# A nanobody meets the acidic patch of a flavin reductase

An aspartate sits on a helix of this target, about one turn from an arginine, so a binder reaching for the negative charge must also live beside a positive one. The target is a flavin reductase from Micromonosporaceae, possibly just one domain of it, and the binder is a nanobody. All structures and binding effects here are computed by a model, and none is measured.

Target: MTAHVPVRPSWACAACAEDWPCDVRRAELAAEPRTSVMVFLAGHFGEAVGDLPAVPVGELYRRFLGGSSTAPARDNAKPWRRR

Starting nanobody: QVQLVESGGGLVQAGGSLRLSCAASGRTDGLRSMGWFRQAQGKEREFVATILLGSGRTYYTNSVKGRFTISRDDATNTVYLQMNSLKPEDTAIYYCAASYTARSRYYDRQEGFYYWGQGTQVTVSS

Here is the predicted structure of the unmutated complex.
């Protein structure tokens, strides 16, 4: 019943209280044209950067615009191939 | 952005207990989830437990349910894994993991975590 929209400034999902965009919202957006979704999420990313100063901006980029693909390599523990 | 340091590993007899600690430092205020994974020699890293830092909700792999408890101390940015009734098959390197995004689909998958500690060895002898 409640739409899966962000609650500002926390950026929790209004419907499920998960970090927005939540898994339900991501599934909804997957049915829309990719470029329209990217523009929509880029605007929200800009707002989230202002609202969430405790979160590193690169992590917010990944959250809103990184998609489901493998993240870029990072310094992490080396017993597996990530980073 | 965040650094994670595990401690509390060691050698313990089967049936014994250990408490692992994961101290987070750096940009800790924005963290949304933390968890524990383990890797036995010759095996892939596997999920053990996760705590969502917003809600406090916890998740466990089936083989540890009822024996292991994940918890947090918000004042010290430390997450614990209390391991009871230890078995030789629990022998592994235990890794602490963290993320700035809590996603329900990735709570038990290493792809949901971007920051990792160096690991602490747990050895359970018969």
């Amino acid at each position: 019943m409640t739409a899966h929209v962000p609650v500002r400034p926390s950026w929790a999902c209004a419907a499920c209280a998960e970090d927005w965009p939540c898994d339900v919202r991501r599934a909804e957006l997957a049915a829309e044209p990719r470029t329209s979704v990217m523009v929509f999420l880029a605007g929200h990313f800009g707002e989230a950067v202002g609202d969430l100063p405790a979160v590193p901006v690169g992590e917010l980029y990944r959250r809103f615009l990184g998609g489901s693909s493998t993240a870029p390599a990072r310094d992490n523990a080396k017993p597996w191939r990530r980073r | 952005q965040v650094q994670l340091v595990e401690s509390g590993g060691g050698l313990v007899q089967a049936g014994g207990s250990l408490r692992l600690s994961c101290a987070a430092s750096g940009r800790t205020d924005g963290l949304r989830s933390m968890g524990w994974f383990r890797q036995a020699q010759g095996k892939e890293r596997e999920f053990v437990a996760t705590i969502l830092l917003g809600s406090g909700r916890t998740y466990y792999t089936n083989s540890v349910k009822g024996r292991f408890t994940i918890s947090r101390d918000d004042a010290t940015n430390t997450v614990y894994l209390q391991m009871n009734s230890l078995k030789p098959e629990d022998t592994a390197i235990y890794y602490c993991a963290a993320s700035y995004t809590a996603r329900s689909r990735y709570y038990d998958r290493q792809e949901g975590f971007y920051y990792w500690g160096q690991g602490t060895q747990v050895t359970v002898s018969s």

Numbering runs sequentially along each chain, without an antibody scheme. The target's D23 and R26 form that helical pair, with E18 and D19 in a loop nearby and E59 on another helical stretch. The nanobody meets them mostly through its CDR3 loop. Each mutant is made from, and compared with, the working design, meaning the best so far.

## The acidic residues and their partners

What does R103N do? The nanobody's R103, in CDR3, forms a salt bridge with the target's D23 and lies against its R26, despite their like charges.

Result: Predicted affinity decreases sharply, and the model cannot place the mutant reliably. Asparagine may be too short to fill the space beside this helix.

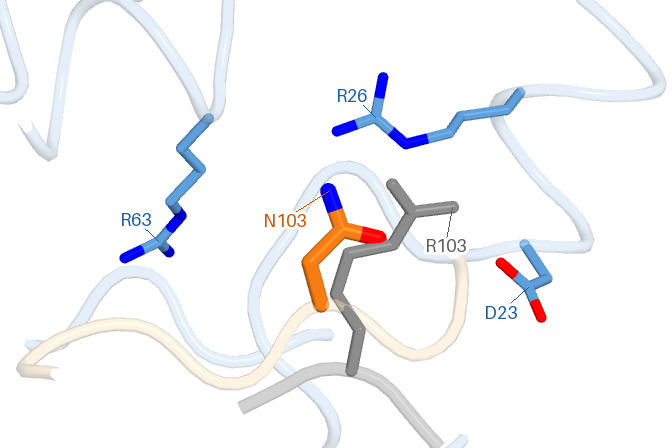
R103N near the target's D23, R26 and R63, with the old side chain gray, the new one orange and target residues blue. These views use one predicted model apiece and draw its polar contacts as dashes; the text follows the consensus of the predictions, so the two can differ.

How does Y115W fare? This CDR3 tyrosine rests on the target's E59 and hydrogen-bonds to it.

Result: The mutant ranks lower, with an uncertain pose. Tryptophan keeps an aromatic ring but lacks the hydroxyl that probably suits the glutamate.

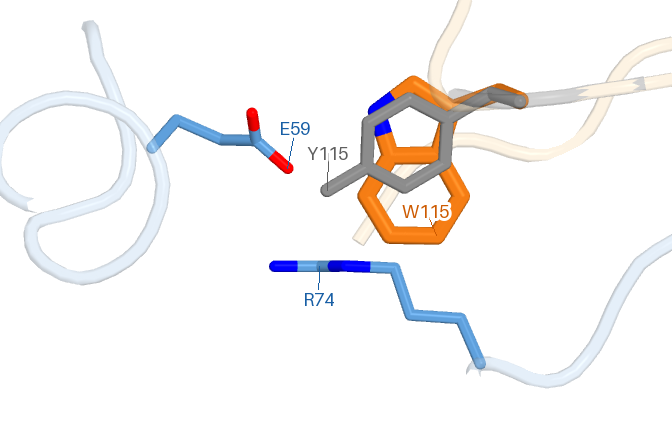
Y115W laid onto the earlier pose, with the target's E59 and R74.

What about R32Y in CDR1? The arginine presses against the target's D19 and makes a salt bridge with it.

Result: The mutant comes out far behind in the prediction, and no dependable pose emerges. A neutral ring cannot replace the charge pairing, which is the likely cost.

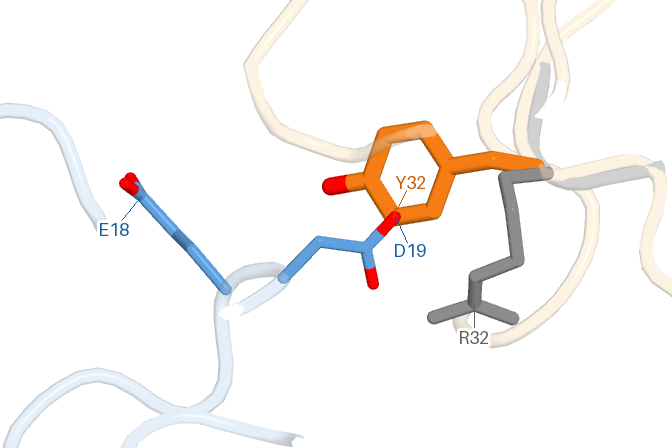
R32Y laid onto the earlier pose, beside the target's E18 and D19.

## Along CDR3

Does Q110M matter? This CDR3 glutamine has no consistent contact with the target.

Result: By the model, the mutant is less likely to bind, and its placement is unclear. The contacts do not explain the loss.

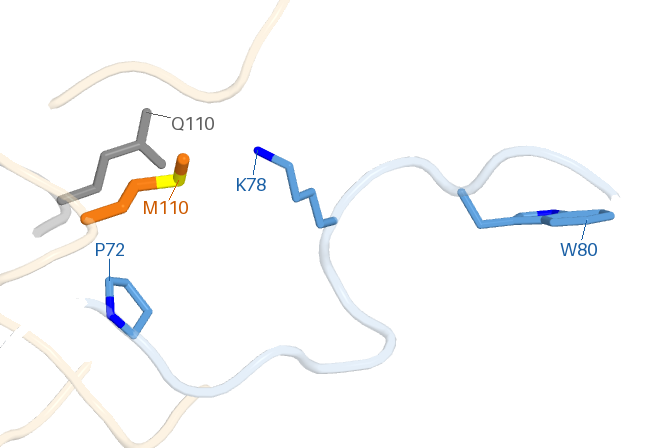
Q110M with the target's P72, K78 and W80.

What happens with Y114W? The nanobody's tyrosine leans on the target's R62 and A71.

Result: The mutant is far inferior by the score and has no trustworthy pose. The larger ring may crowd this part of the interface.

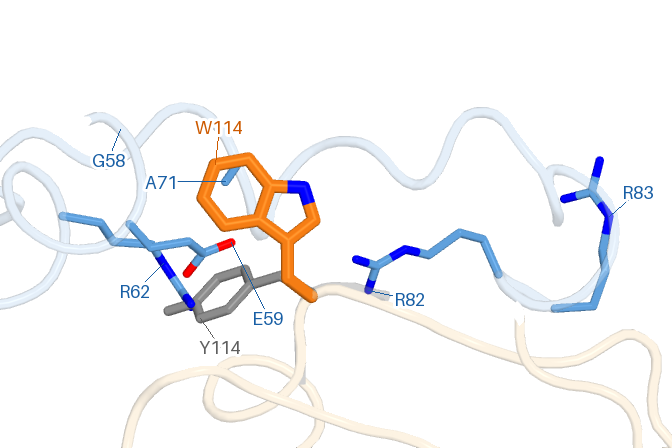
Y114W among the target's G58, E59, R62, A71, R82 and R83.

How does R103Y compare? Here a ring replaces the nanobody arginine that pairs with the target's D23 and flanks its R26.

Result: It ranks about level, and the working design stays as it is. The pose shifts, leaving the tyrosine just grazing the target's R62. The salt bridge thus seems dispensable if a large side chain allows another fit.

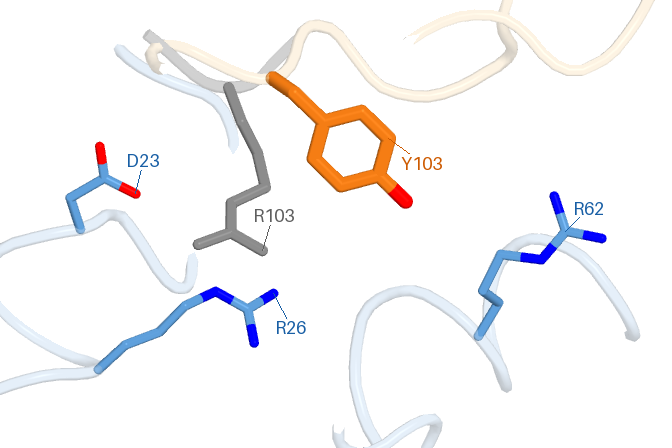
R103Y with the target's D23, R26 and R62.

## CDR2 and the middle of CDR3

What does L52F change? This CDR2 leucine makes no lasting contact with the target.

Result: Predicted affinity increases, and L52F enters the working design. The phenylalanine also stays off the target, but the pose moves and the nanobody's Y114 leaves the target's A71. The effect is presumably indirect, perhaps through support of neighboring loops.

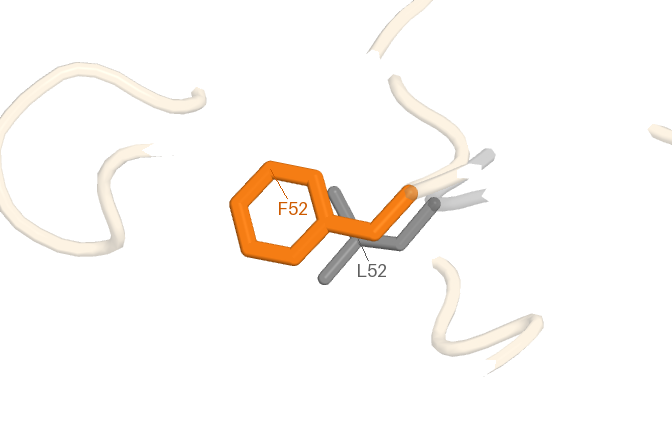
L52F, with no target residue close enough to be drawn.

What follows from T101R? In the starting complex, this CDR3 threonine sits against the target's R63.

Result: The mutant ranks much lower, and the model settles on no clear pose. A long, positive side chain next to a target arginine could bring both crowding and repulsion.

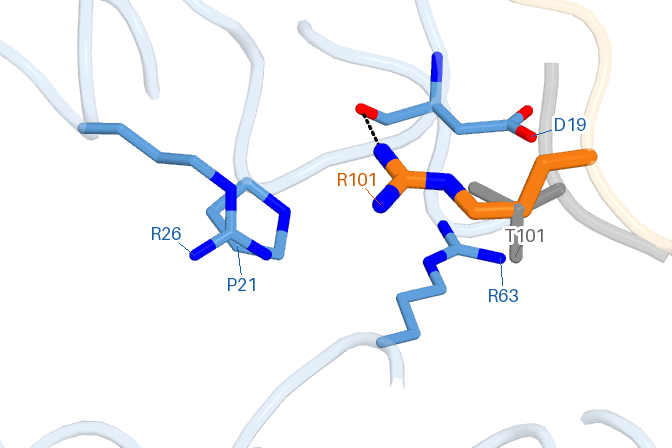
T101R near the target's D19, P21, R26 and R63.

How does R103N behave alongside F52? The nanobody's arginine still bridges to the target's D23 and touches its R26.

Result: It falls far behind in the prediction, with its position unresolved. The CDR2 mutation apparently does not compensate for the shorter side chain.

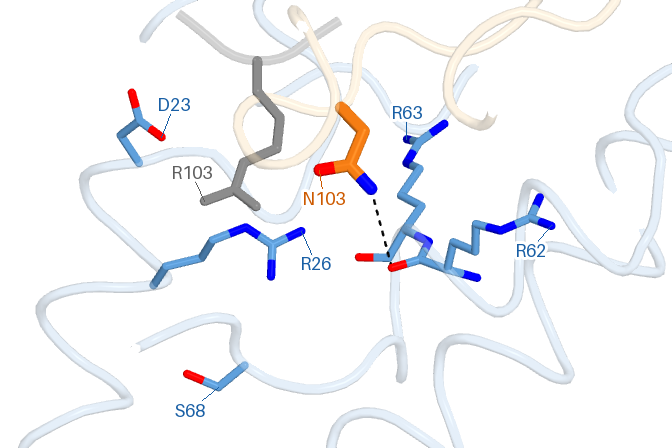
R103N with the target's D23, R26, R62, R63 and S68.

And R103I? This puts a branched hydrocarbon where the arginine meets the target's D23 and R26.

Result: Predicted affinity drops steeply, again without a reliable pose. Isoleucine, like asparagine, lacks the reach of arginine or tyrosine, which suggests that length matters here.

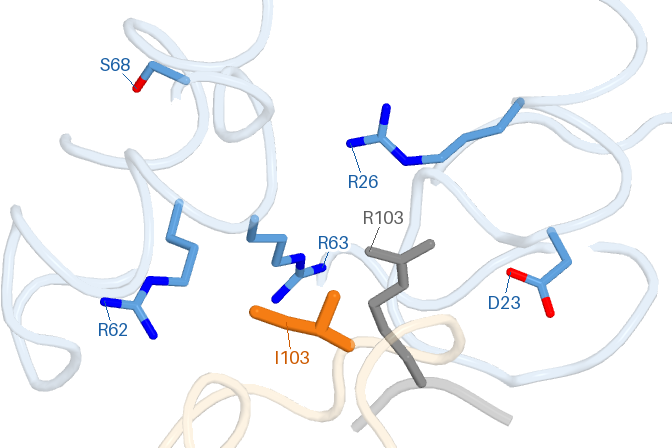
R103I with the target's D23, R26, R62, R63 and S68.

## CDR3 and the target's loops

What does G112Y bring? This CDR3 glycine has no side chain and no regular target contact.

Result: The mutant ranks higher, so Y112 joins F52 in the working design. The ring only brushes the target's P72, but the pose shifts. The nanobody's R32 gains a hydrogen bond to the backbone of the target's A17, its A102 bonds backbone to backbone with the target's D19, and its R103 settles against D19 too. Meanwhile, the nanobody's Q1 and R27 leave the target's P56, and R32 packs less closely with D19. The gain may owe more to this reseating than to the ring's own contact.

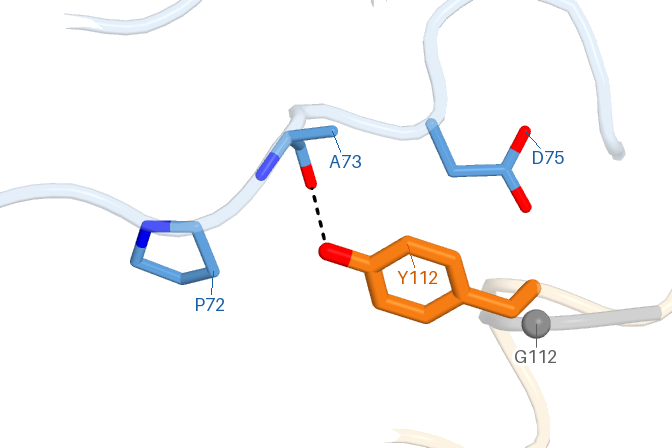
G112Y near the target's P72, A73 and D75, with the old binder laid onto the new pose.

What does R103N do in this pose? The arginine now lies against the target's D19 as well as R26, and keeps its salt bridge to D23.

Result: The model finds the mutant much less likely to bind and cannot dock it convincingly. Asparagine probably cannot span these neighbors.

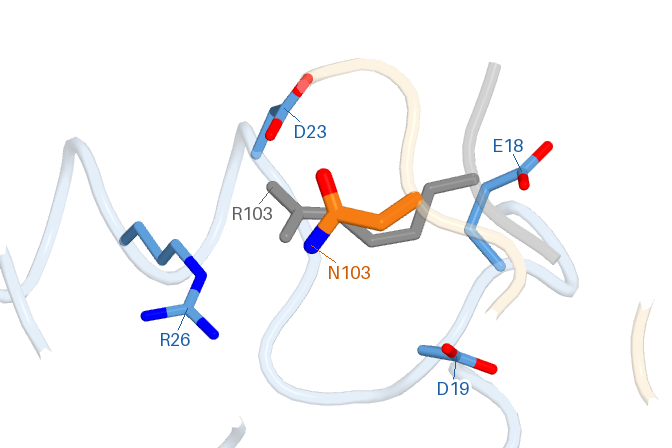
R103N with the target's E18, D19, D23 and R26.

How about F113P? This CDR3 phenylalanine has no stable contact with the target.

Result: By the score, the mutant is greatly inferior. The proline meets the target's R62 in a shifted pose. The nanobody's R27 returns to the target's P56, and its S104 and R105 gain hydrogen bonds to the target's D23. However, the nanobody loses the bond from R32 to A17, the packing of R103 on D19 and the backbone bond from S104 to E18. Proline may bend CDR3 in a way that loosens its hold on that acidic loop.

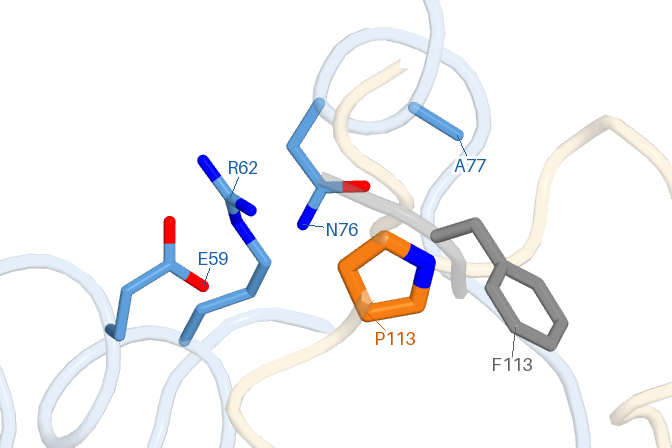
F113P with the target's E59, R62, N76 and A77, the old binder laid onto the new pose.

What is the effect of Y114N? In the working design, this tyrosine now rests on the target's E59.

Result: The mutant comes out ahead in the prediction, and N114 is carried forward. Asparagine hydrogen-bonds to the target's E59 and nestles against its P72. Together with the earlier tryptophan result, this suggests a snug spot suited to a small hydrogen-bond donor.

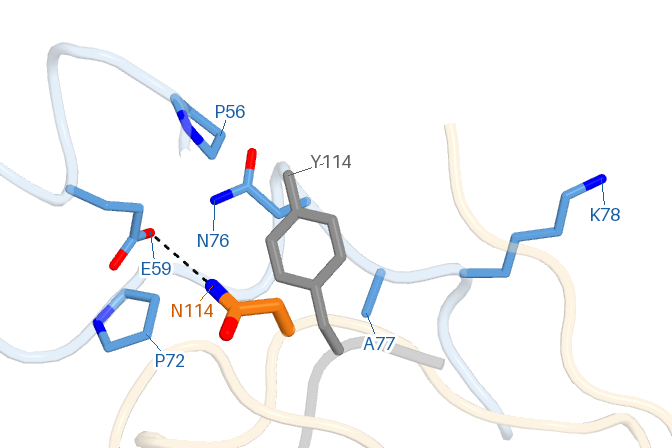
Y114N among the target's P56, E59, P72, N76, A77 and K78.

## Both flanks of CDR3

How does Y100R fare? This CDR3 tyrosine lies across the target's V55, P56 and E59.

Result: Predicted affinity decreases greatly, and the pose becomes uncertain. Arginine could in principle pair with E59, but the valine and proline probably favor a flat ring.

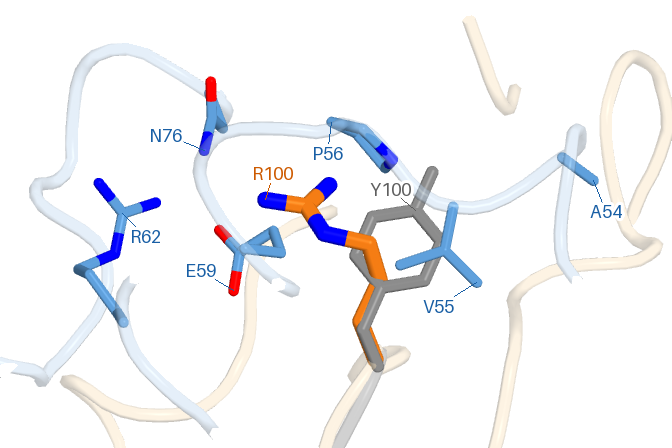
Y100R laid onto the earlier pose, with the target's A54, V55, P56, E59, R62 and N76.

What about T101D? By now the nanobody's threonine makes only glancing contact with the target's D19.

Result: The mutant ranks far lower, with no dependable placement. Aspartate may repel D19. Since arginine also loses here, a small neutral residue seems to fit between the target's opposing charges.

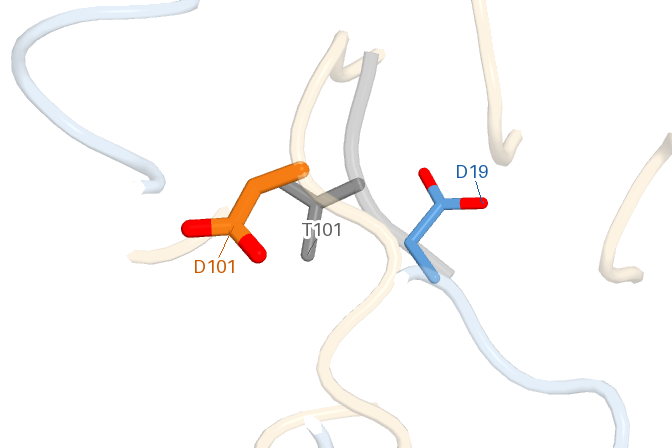
T101D beside the target's D19.

What does Y112E do? In the working design, the tyrosine now sits against the target's A71 and P72.

Result: The mutant lands well behind in the prediction, by a large margin. The glutamate forms a salt bridge with the target's R62, and the nanobody's N114 bonds to the backbone of the target's A73. Yet the nanobody's R32, R103 and S104 lose the same contacts with the target's A17, D19 and E18 as in F113P. The new bonds apparently cannot replace the seating that the ring supports.

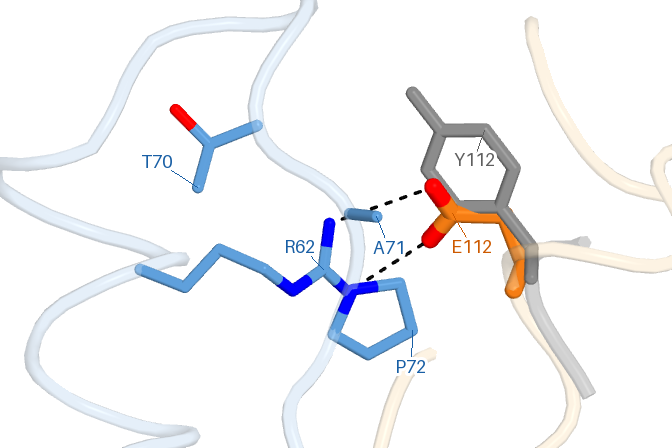
Y112E with the target's R62, T70, A71 and P72.

## What this target wants

The best design is L52F+G112Y+Y114N, which ranks far above the start and has a confidently predicted interface.

Final nanobody: QVQLVESGGGLVQAGGSLRLSCAASGRTDGLRSMGWFRQAQGKEREFVATIFLGSGRTYYTNSVKGRFTISRDDATNTVYLQMNSLKPEDTAIYYCAASYTARSRYYDRQEYFNYWGQGTQVTVSS

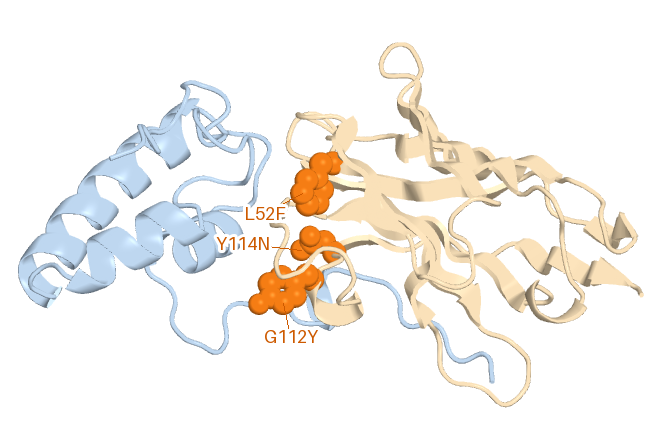
The final complex, with the target pale blue, the binder pale orange and the side chains that differ from the start as orange spheres.

The predictions favor positive side chains facing the acidic patch: the nanobody's R32 pairs with the target's D19, and its R103 and R105 with D23. Hydrogen bonds from the nanobody's A102 and S104 secure the target's E18 and D19. At binder position 103, only tyrosine matches arginine among the replacements tried, in a different pose.

They also favor rings against the target's prolines, with the nanobody's Y100 on V55 and P56 and its Y112 on A71 and P72. Near the target's E59, the model prefers a compact donor at binder position 114 and tyrosine over tryptophan at 115. Away from direct contact, it favors the nanobody's F52, Q110 and F113.

In the binder, the predictions argue against shorter side chains at 103, a neutral ring at 32, tryptophan at 114, proline at 113, and charged replacements at 100, 101 or 112, even one that makes a new salt bridge.